The target is the transferrin-binding protein-like solute binding protein from Rhizobium meliloti, in a stretch that may be one domain of it: MGAFSLGSETAKADVPTSSTATFKGTAGGIYVDTVGYDVMSADAALDVDFGDNTARFRTNNTRLEAGGTAANLDMSGKLDIAAGGLSGNIATADQSMSGTVDGRFYGSGAQEVGGTFDLKGNNATMVGGYGTVKQP

The starting binder is an antibody Fv, with H: marking the heavy chain, L: the light chain, and residues counted sequentially along each: VH: QVQLVQSGAEVKKPGSSVKVSCKASGYTFNDYDMHWVRQAPGQGLEWIGYIDPEKGKTEYNQKFKDKATITADESTNTAYMELSSLRSEDTAVYYCAREEVVIVYWGQGTLVTVSS VL: DIQMTQSPSTLSASVGDRVTITCSASSSVFPVHWYQQKPGKAPKLLIYTNSNLQSGVPARFSGSGSGTEFTLTISSLQPDDFATYYCHQESLFKYTFGQGTKVEVK

The two are predicted to dock like this:
């Protein structure tokens, strides 16, 4: 599981208002279909525009523990920032699943983002979490 | 199958405007951003902007912010780009393109020629 | 604004050659994508998110790099590969194409 609690949630007043930042980390979760379940892992990234209150969530290098390389399950989506939190819609690269992603900023300078995702489609479900840290 | 079919070539005078359409099919129109990209003759690709049809949000390359207006009509699954105050430098092929994880699906391009 | 500078601008090569095209960003970017374009045609995605091969693209194409330096490699050039190649970045909501690299017959 790539998501974790990062201590104090960033207060709304402490969220930047005019800059951009990239956050990188990991995602992990469970992929379930009609055959069974598998453990998924991926690299996770967000680009955040605090001026426009938007972000982009992406994963790459998705792997299934039993199924192996699964780039078709790489996720992407656009998030809105409101009240210090992030939320939006996401889909897999092959478009077989879609759903939602959420997140929150952590630390006094919004140094980290963590959250969860939940996708469904094509008789499958993928759910999990992610954790990322702000890049220099 | 995802298809993006653009309106036909246009010949315009300087100072006029043009509205290029991009009709989408084979997917849920509101679920994906639609981008516009131009390519002047003999030149490289230049991003103009995009629209999020679900939220009506647009983003523009600063170079085109006062030149281009991007809109979408969910009822017809069609994105539009209007270029105003046309100049000869605006002569180019204009592409619409749908973003998925990355821009994968492109329209066939619309040649806009601006000449006196 | 992030600039993407491709090198070389033009490359003369023969069938069978190993071709390497580089793309340098003015600051760290992620992700980077690579497109192929032939005259009169829309661009075609080859490599997405730095190194992932798009479905239907031949395995002789590969991408690598991170940070500010990215490379597209064609391991053994084929006649169908004479085209113009573009890198493209989407970091920080700045959608920037490189200026292009034309691969032409030697």
């Amino acid at each position: 599981m790539g998501a974790f609690s990062l201590g104090s949630e960033t207060a709304k007043a402490d969220v930047p208002t005019s800059s951009t930042a990239t956050f990188k980390g990991t995602a992990g979760g469970i992929y379930v279909d009609t055959v069974g379940y598998d453990v998924m892992s991926a690299d996770a990234a967000l680009d955040v525009d605090f001026g426009d209150n938007t972000a982009r969530f992406r994963t790459n290098n998705t792997r299934l523990e039993a199924g192996g390389t699964a780039a078709n399950l790489d996720m992407s989506g656009k998030l809105d920032i409101a009240a210090g939190g992030l939320s939006g819609n996401i889909a897999t690269a092959d478009q077989s699943m879609s759903g939602t992603v959420d997140g929150r900023f952590y630390g006094s300078g919004a140094q980290e983002v963590g959250g969860t995702f939940d996708l469904k489609g094509n008789n499958a479900t993928m759910v999990g979490g992610y954790g990322t840290v702000k890049q220099p | 199958q995802v298809q993006l079919v653009q309106s036909g070539a246009e010949v315009k005078k300087p100072g006029s405007s043009v509205k290029v359409s991009c009709k989408a099919s084979g997917y849920t129109f509101n679920d994906y951003d639609m981008h516009w990209v131009r390519q002047a003759p003999g030149q490289g690709l230049e991003w103009i902007g995009y629209i999020d049809p679900e939220k009506g949000k647009t983003e523009y390359n600063q170079k085109f912010k006062d030149k281009a207006t991007i809109t979408a009509d969910e009822s017809t699954n069609t994105a539009y780009m209007e270029l105003s105050s046309l100049r000869s430098e605006d002569t180019a092929v204009y592409y619409c393109a749908r973003e998925e994880v990355v821009i994968v699906y492109w329209g066939q391009g619309t040649l806009v020629t601006v000449s006196s | 604004d992030i600039q993407m500078t491709q090198s070389p601008s033009t490359l003369s090569a023969s069938v069978g050659d190993r071709v390497t095209i580089t793309c340098s960003a003015s600051s760290s970017v992620f992700p980077v994508h690579w497109y192929q374009q032939k005259p009169g045609k829309a661009p075609k995605l080859l490599i997405y998110t730095n190194s992932n091969l798009q479905s239907g693209v031949p395995a002789r194409f590969s991408g690598s790099g991170s940070g500010t330096e990215f490379t597209l490699t064609i391991s053994s050039l084929q006649p169908d590969d004479f085209a113009t190649y573009y890198c493209h970045q989407e970091s920080l909501f700045k959608y920037t194409f490189g200026q292009g690299t034309k691969v032409e017959v030697k």

Structures and outcomes alike are computed here; a structure prediction model judged each interface, and no assay measured any of them.

### Variant 1: H:D33T with L:F30H

In our computational screen, H:D33T together with L:F30H was predicted to weaken binding relative to the incumbent, meaning the best design so far, which here was the start. H:D33 sat in CDR-H1, where its acid formed salt bridges with target R56 and K78. L:F30, in CDR-L1, rested its ring against target N60. The model could not place either new side chain with confidence, so their contacts can't be read. A likely reason is charge: threonine has none, so it could not pair with the two basic residues. The incumbent stayed as it was.

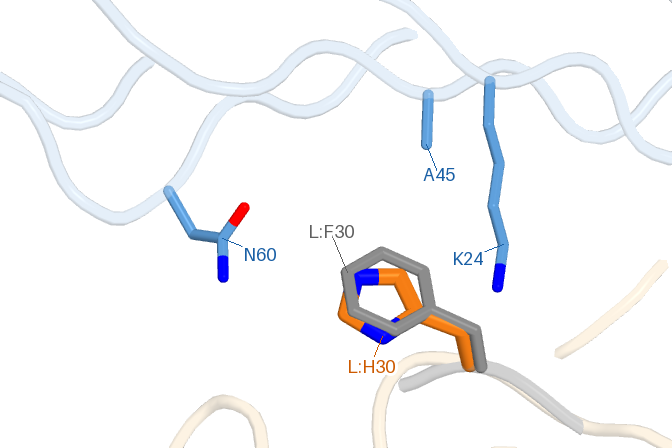
Close-up of L:F30H laid onto the earlier design's pose, with the old side chain in gray, the new one in orange and target residues K24, A45 and N60 in blue. In every panel, a dashed line is a polar contact in that particular model; the discussion ignores those that don't recur across predictions.

### Variant 2: H:K55Y with L:Y48F

The variant carrying H:K55Y and L:Y48F was predicted to show weaker binding than the incumbent. H:K55, in CDR-H2, made a salt bridge with target D80. L:Y48 is a framework residue, and it had no steady contact with the target. Neither replacement was placed reliably. Tyrosine is uncharged, so the swap at H:55 probably cost the pairing with D80, although the two swaps were never separated. Neither was carried forward.

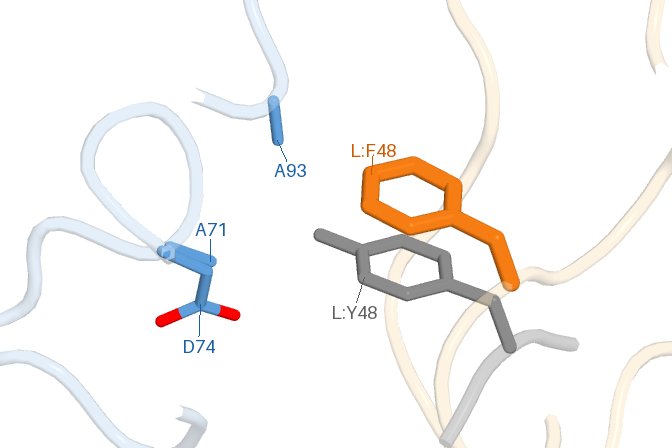
Close-up of L:Y48F with target residues A71, D74 and A93.

### Variant 3: H:D33S with L:S91V

Against the incumbent, the variant with H:D33S and L:S91V was predicted to lose on affinity. The first swap returned to the CDR-H1 aspartate that paired with target R56 and K78. The second was in CDR-L3, where L:S91 made only marginal contact with target D47. The new side chains had no trustworthy position in the model. Serine, like threonine, is neutral, which fits the idea that this site needs a negative charge. The small contact at L:S91 gave little to reason from. The starting design remained the incumbent.

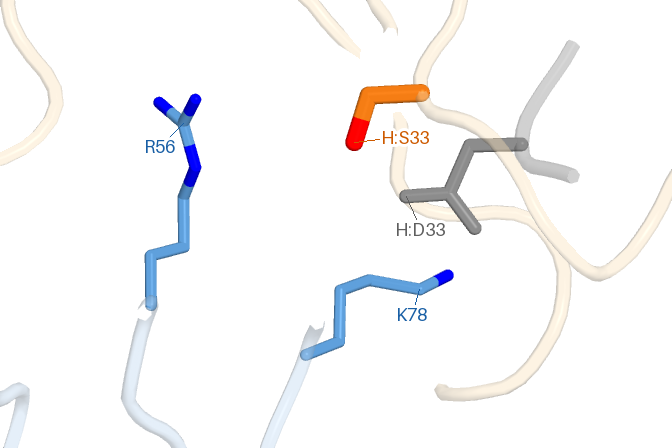
Close-up of H:D33S with target residues R56 and K78.

### Variant 4: L:E90D with L:S91H

Put simply, L:E90D plus L:S91H was predicted to make this binder stick to the target more tightly. Both residues are in CDR-L3. L:E90 had a salt bridge with target R58; L:D90 kept that one, added another with R56, and its backbone hydrogen-bonded to R56 as well. L:H91 settled against target T22, where serine had reached very little.

The whole pose also shifted. H:K57 gained a salt bridge with target D52, and H:V101 gained a backbone hydrogen bond to R58 and packed against it. The extra pairing between acid and arginine may have helped, but with two swaps and a moved pose, no single change can take the credit. Both swaps were carried forward in the new incumbent.

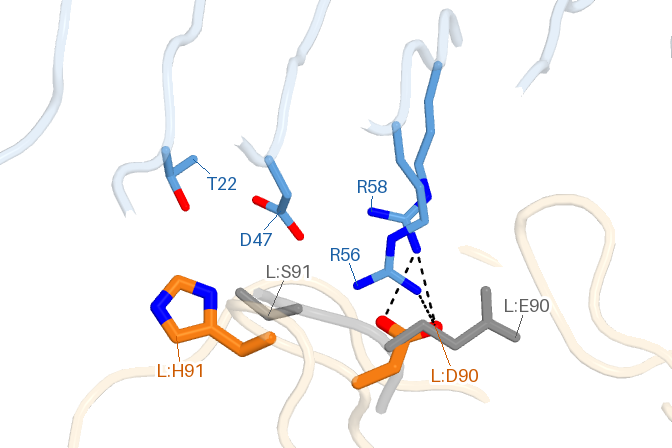
Close-up of L:E90D and L:S91H with target residues T22, D47, R56 and R58.

### Variant 5: L:D90P with L:L92M

L:D90P combined with L:L92M was predicted to weaken binding, and by a wide margin. The incumbent's L:D90 held target R56 and R58 through its charge. Two positions along CDR-L3, L:L92 packed against target T20, A21 and T22, while its backbone hydrogen-bonded to D47. The model was unsure of both new residues. Proline has no charge to offer the arginines, which is the plainest explanation. Methionine is still hydrophobic, so its share of the drop is unclear. The incumbent was unchanged.

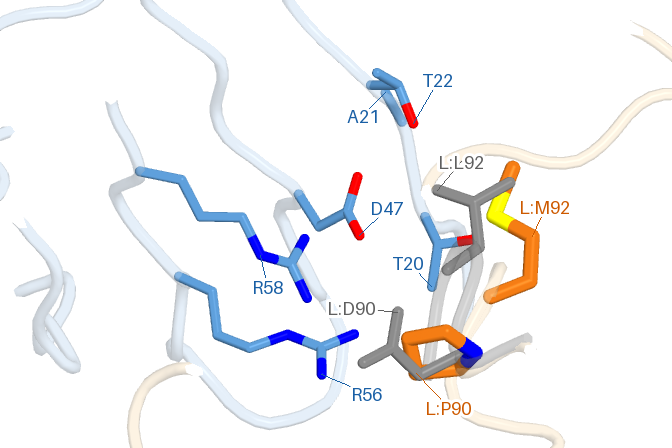
Close-up of L:L92M and L:D90P laid onto the earlier design's pose, with target residues T20, A21, T22, D47, R56 and R58.

### Variant 6: H:K55Y with H:V101E

In our computational screen, H:K55Y alongside H:V101E was predicted to weaken binding greatly. In the incumbent, H:K55 paired with target D80 and its side chain also hydrogen-bonded to the backbone of N53. H:V101, in CDR-H3, packed on target R58, S76 and G77, with a backbone hydrogen bond to R58. Neither new side chain could be located confidently. As before, tyrosine could not replace lysine's positive charge opposite D80. Glutamate might look attractive near R58, yet nothing here showed it pairing there. Both swaps were dropped.

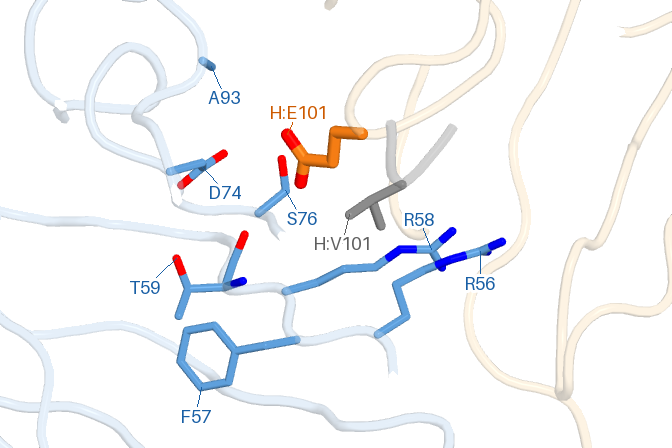
Close-up of H:V101E with target residues R56, F57, R58, T59, D74, S76 and A93.

### Variant 7: L:D90E with L:L92I

The variant with L:D90E and L:L92I was predicted to show far weaker binding than the incumbent. The first swap restored the starting residue at L:90, while L:H91 stayed in place. Glutamate keeps the negative charge but is longer than aspartate. Isoleucine keeps leucine's hydrophobic character but branches differently. Because the model gave no dependable position for either, the contacts don't explain the size of the drop. One cautious inference is that shape matters here as well as charge and greasiness. The incumbent held its place.

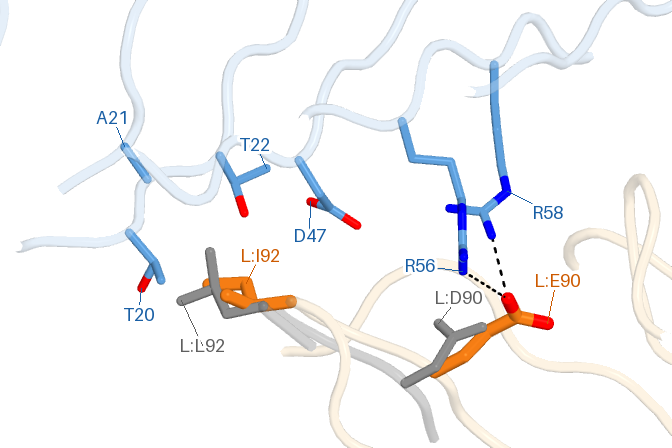
Close-up of L:L92I and L:D90E with target residues T20, A21, T22, D47, R56 and R58.

### Variant 8: L:F30M with L:H33E

Against the incumbent, the variant with L:F30M and L:H33E was predicted to lose on affinity. Both positions are in CDR-L1. L:F30 now lay against target K24 and A45; methionine kept A45 and touched R58 instead of K24. L:H33 had no steady target contact, and neither did its glutamate replacement. Elsewhere, H:V101 lost its backbone hydrogen bond to R58. That loss may have contributed, but the local changes were modest and don't account for the result by themselves. Neither swap was kept.

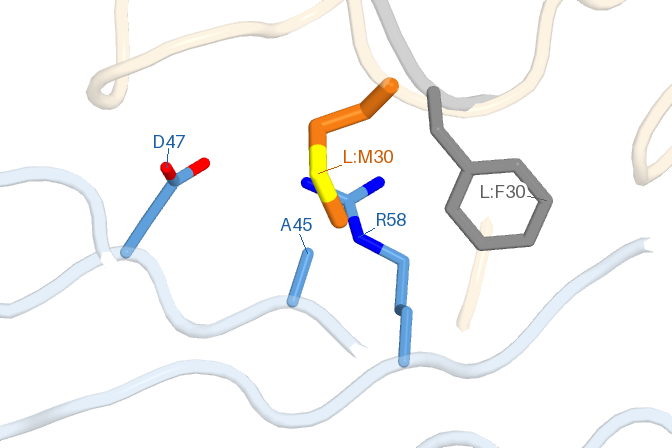
Close-up of L:F30M, with the old binder laid onto the new pose, and target residues A45, D47 and R58.

### Variant 9: H:Y50R with L:L92D

Put simply, H:Y50R plus L:L92D was predicted to make this binder stick to the target far less tightly. H:Y50, in CDR-H2, had no steady contact to lose. L:L92 had its packing against T20, A21 and T22, and its backbone bond to D47. The model settled on no clear position for either new side chain. Aspartate is polar and negative, so it was probably a poor substitute for leucine so close to target D47, another acid. The incumbent carried on unaltered.

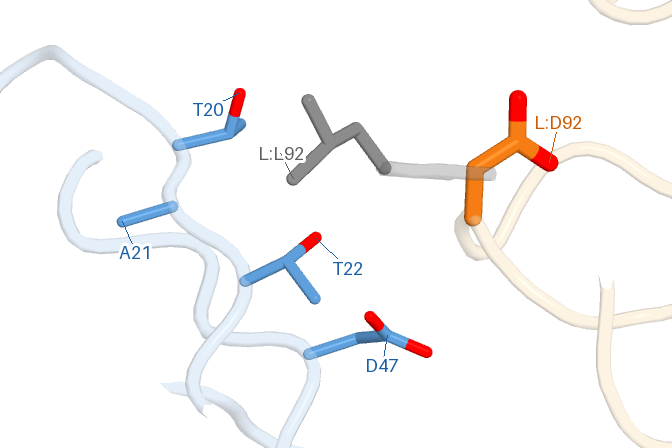
Close-up of L:L92D with target residues T20, A21, T22 and D47.

### Variant 10: H:E54Y with L:D90I

H:E54Y together with L:D90I was predicted to weaken binding by a large margin. H:E54, in CDR-H2, made no steady contact with the target, so its contacts offer no explanation. L:D90 was the residue paired with target R56 and R58. Isoleucine is hydrophobic and neutral, so it could not keep those salt bridges, and the model placed neither newcomer with confidence. The combination was set aside.

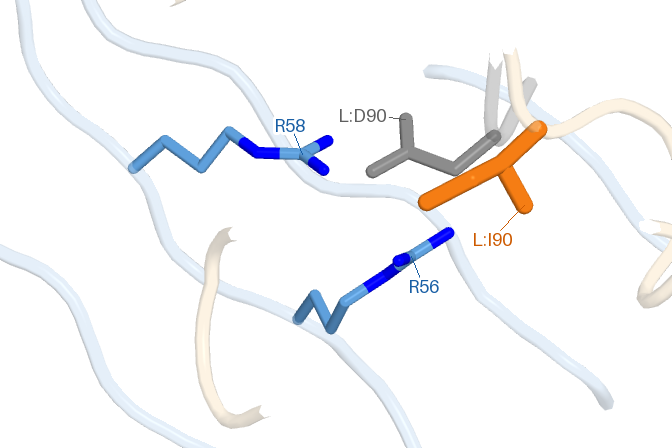
Close-up of L:D90I laid onto the earlier design's pose, with target residues R56 and R58.

### Variant 11: L:L92H with L:F93V

In our computational screen, L:L92H paired with L:F93V was predicted to weaken binding. These neighbors are in CDR-L3. L:L92 packed on T20, A21 and T22, while L:F93 covered target D47, V48, D49, A55 and R56. Both replacements were left without a clear position. Valine is much smaller than phenylalanine and has no ring, so it probably could not cover the same surface. How much the histidine mattered can't be separated out. The incumbent was retained.

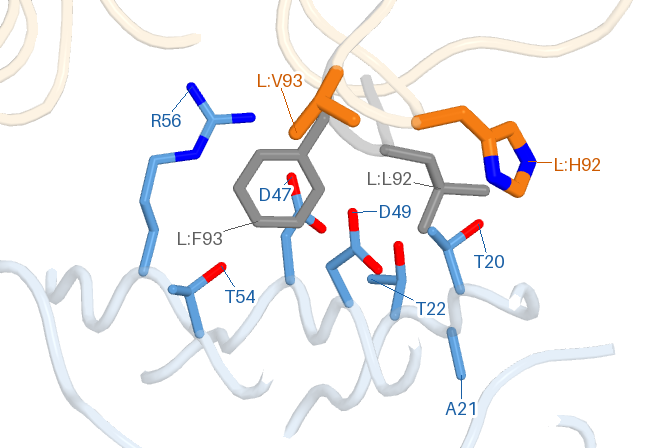
Close-up of L:F93V and L:L92H laid onto the earlier design's pose, with target residues T20, A21, T22, D47, D49, T54 and R56.

### Variant 12: H:V101Y with L:T49D

The variant with H:V101Y and L:T49D was predicted to show much weaker binding than the incumbent. H:V101 packed on target R58, S76 and G77 and held R58 through its backbone. L:T49, in CDR-L2, lay against target N60. Neither new residue was modelled clearly. Tyrosine is far bulkier than valine and may not have fitted the same space, though the aspartate could also have played a part. Nothing was carried forward.

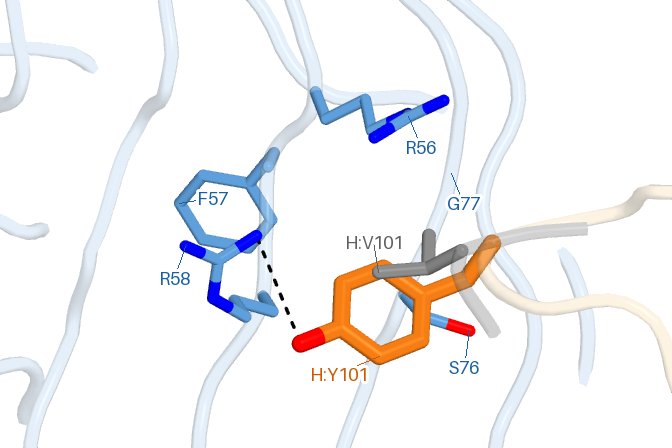
Close-up of H:V101Y with target residues R56, F57, R58, S76 and G77.

### Variant 13: H:K57Y with L:P31D

Against the incumbent, the variant with H:K57Y and L:P31D was predicted to win on affinity by a wide margin. In CDR-H2, H:K57 had a salt bridge with target D52. Tyrosine gave that up, but packed on D49, G51 and D52 and hydrogen-bonded to D49. In CDR-L1, L:P31 had only packed on target R58; L:D31 formed a salt bridge with R58 and a hydrogen bond to N60.

Not every change looked favorable. H:D52 lost its salt bridge with target K78, and both H:D33 and H:D52 now lay close to target D52, acid near acid. The new charge pair at L:31 is a plausible source of the gain, but the swaps came together. Both entered the new incumbent.

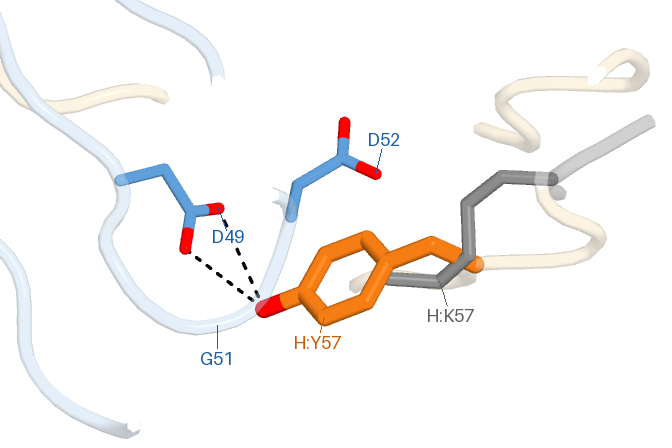
Close-up of H:K57Y with target residues D49, G51 and D52.

### Variant 14: H:D33N with L:F30Y

Put simply, H:D33N plus L:F30Y was predicted to make this binder stick to the target far less tightly. H:D33 had a salt bridge with target K78; asparagine, similar in size but neutral, scarcely reached it. L:F30 had packed broadly on D43, A44, A45, R58, T59 and N60, with a backbone hydrogen bond to N60. Tyrosine touched only K24. L:D31 also lost its hydrogen bond to N60, and L:L92 its backbone bond to D47. The missing charge at H:33 probably hurt, as did the shrunken contact around L:30, but their shares are unknown. The incumbent stood.

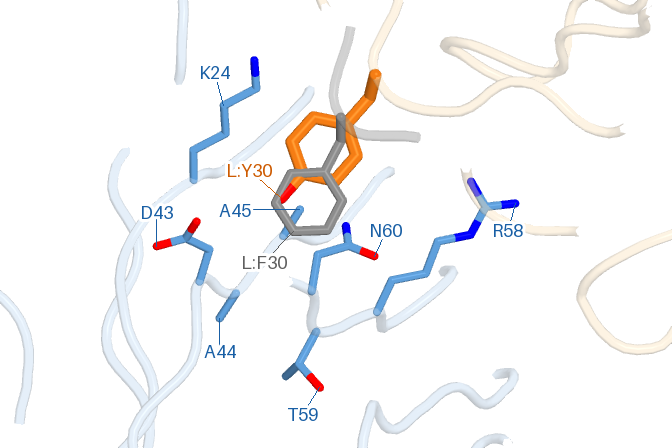
Close-up of L:F30Y with target residues K24, D43, A44, A45, R58, T59 and N60.

### Variant 15: H:Y57K with H:V104D

H:Y57K together with H:V104D was predicted to improve binding. The first swap put the starting lysine back in CDR-H2, now alongside L:D31. It formed salt bridges with target D49 and D52 and a hydrogen bond to T54. H:V104, in CDR-H3, touched nothing steadily before or after the swap. H:D52 regained its salt bridge with K78, and neither it nor H:D33 remained close to target D52. A positive charge facing two acids is a sensible explanation, though a contribution from H:V104D can't be excluded. Both swaps were adopted.

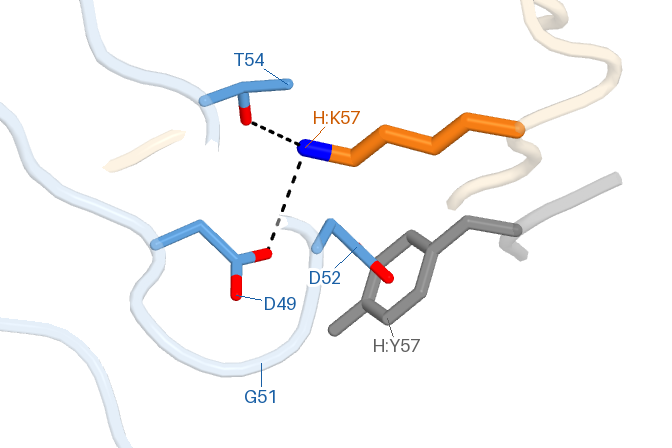
Close-up of H:Y57K with target residues D49, G51, D52 and T54.

### The overall best and what this target wants

The last variant was the overall best, predicted to bind far better than the start: VH: QVQLVQSGAEVKKPGSSVKVSCKASGYTFNDYDMHWVRQAPGQGLEWIGYIDPEKGKTEYNQKFKDKATITADESTNTAYMELSSLRSEDTAVYYCAREEVVIDYWGQGTLVTVSS VL: DIQMTQSPSTLSASVGDRVTITCSASSSVFDVHWYQQKPGKAPKLLIYTNSNLQSGVPARFSGSGSGTEFTLTISSLQPDDFATYYCHQDHLFKYTFGQGTKVEVK

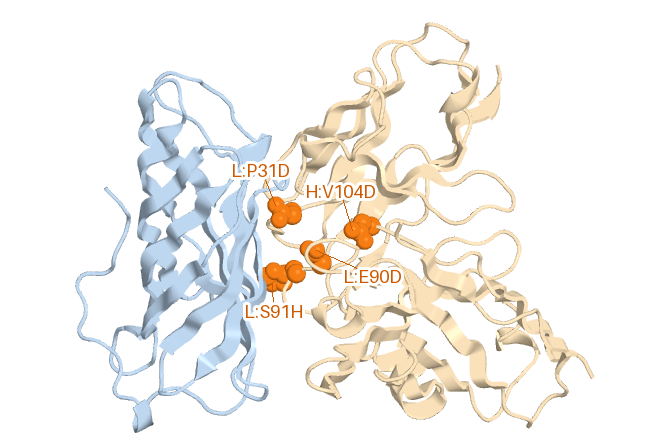
The whole final complex, with the target in pale blue, the binder in pale orange and the side chains that differ from the start as orange spheres.

The predictions favored a binder that matched the target's charges. Acids suited its basic residues: H:D33 facing K78, L:D31 facing R58, and L:D90 near R56 and R58. Neutral swaps at H:33 and L:90 always ranked lower, and so did the longer glutamate at L:90 once L:H91 was present. Lysines suited its acids: H:K55 facing D80, and H:K57 facing D49 and D52, though tyrosine at H:57 also appeared in a variant that ranked well.

Between these pairs, the light chain needed hydrophobic side chains of the right shape. L:L92 outranked every replacement tried, L:F30 did the same, and L:F93 appeared to need its broad ring. On the heavy chain, a compact valine at H:101 was favored over glutamate or tyrosine.

The things to avoid were neutral residues where a salt bridge stood, an acid at L:92 beside D47, and bulk at H:101. Nearly all of this keeps some doubt, because every swap was tested alongside another, and whether any of these designs truly binds is unknown.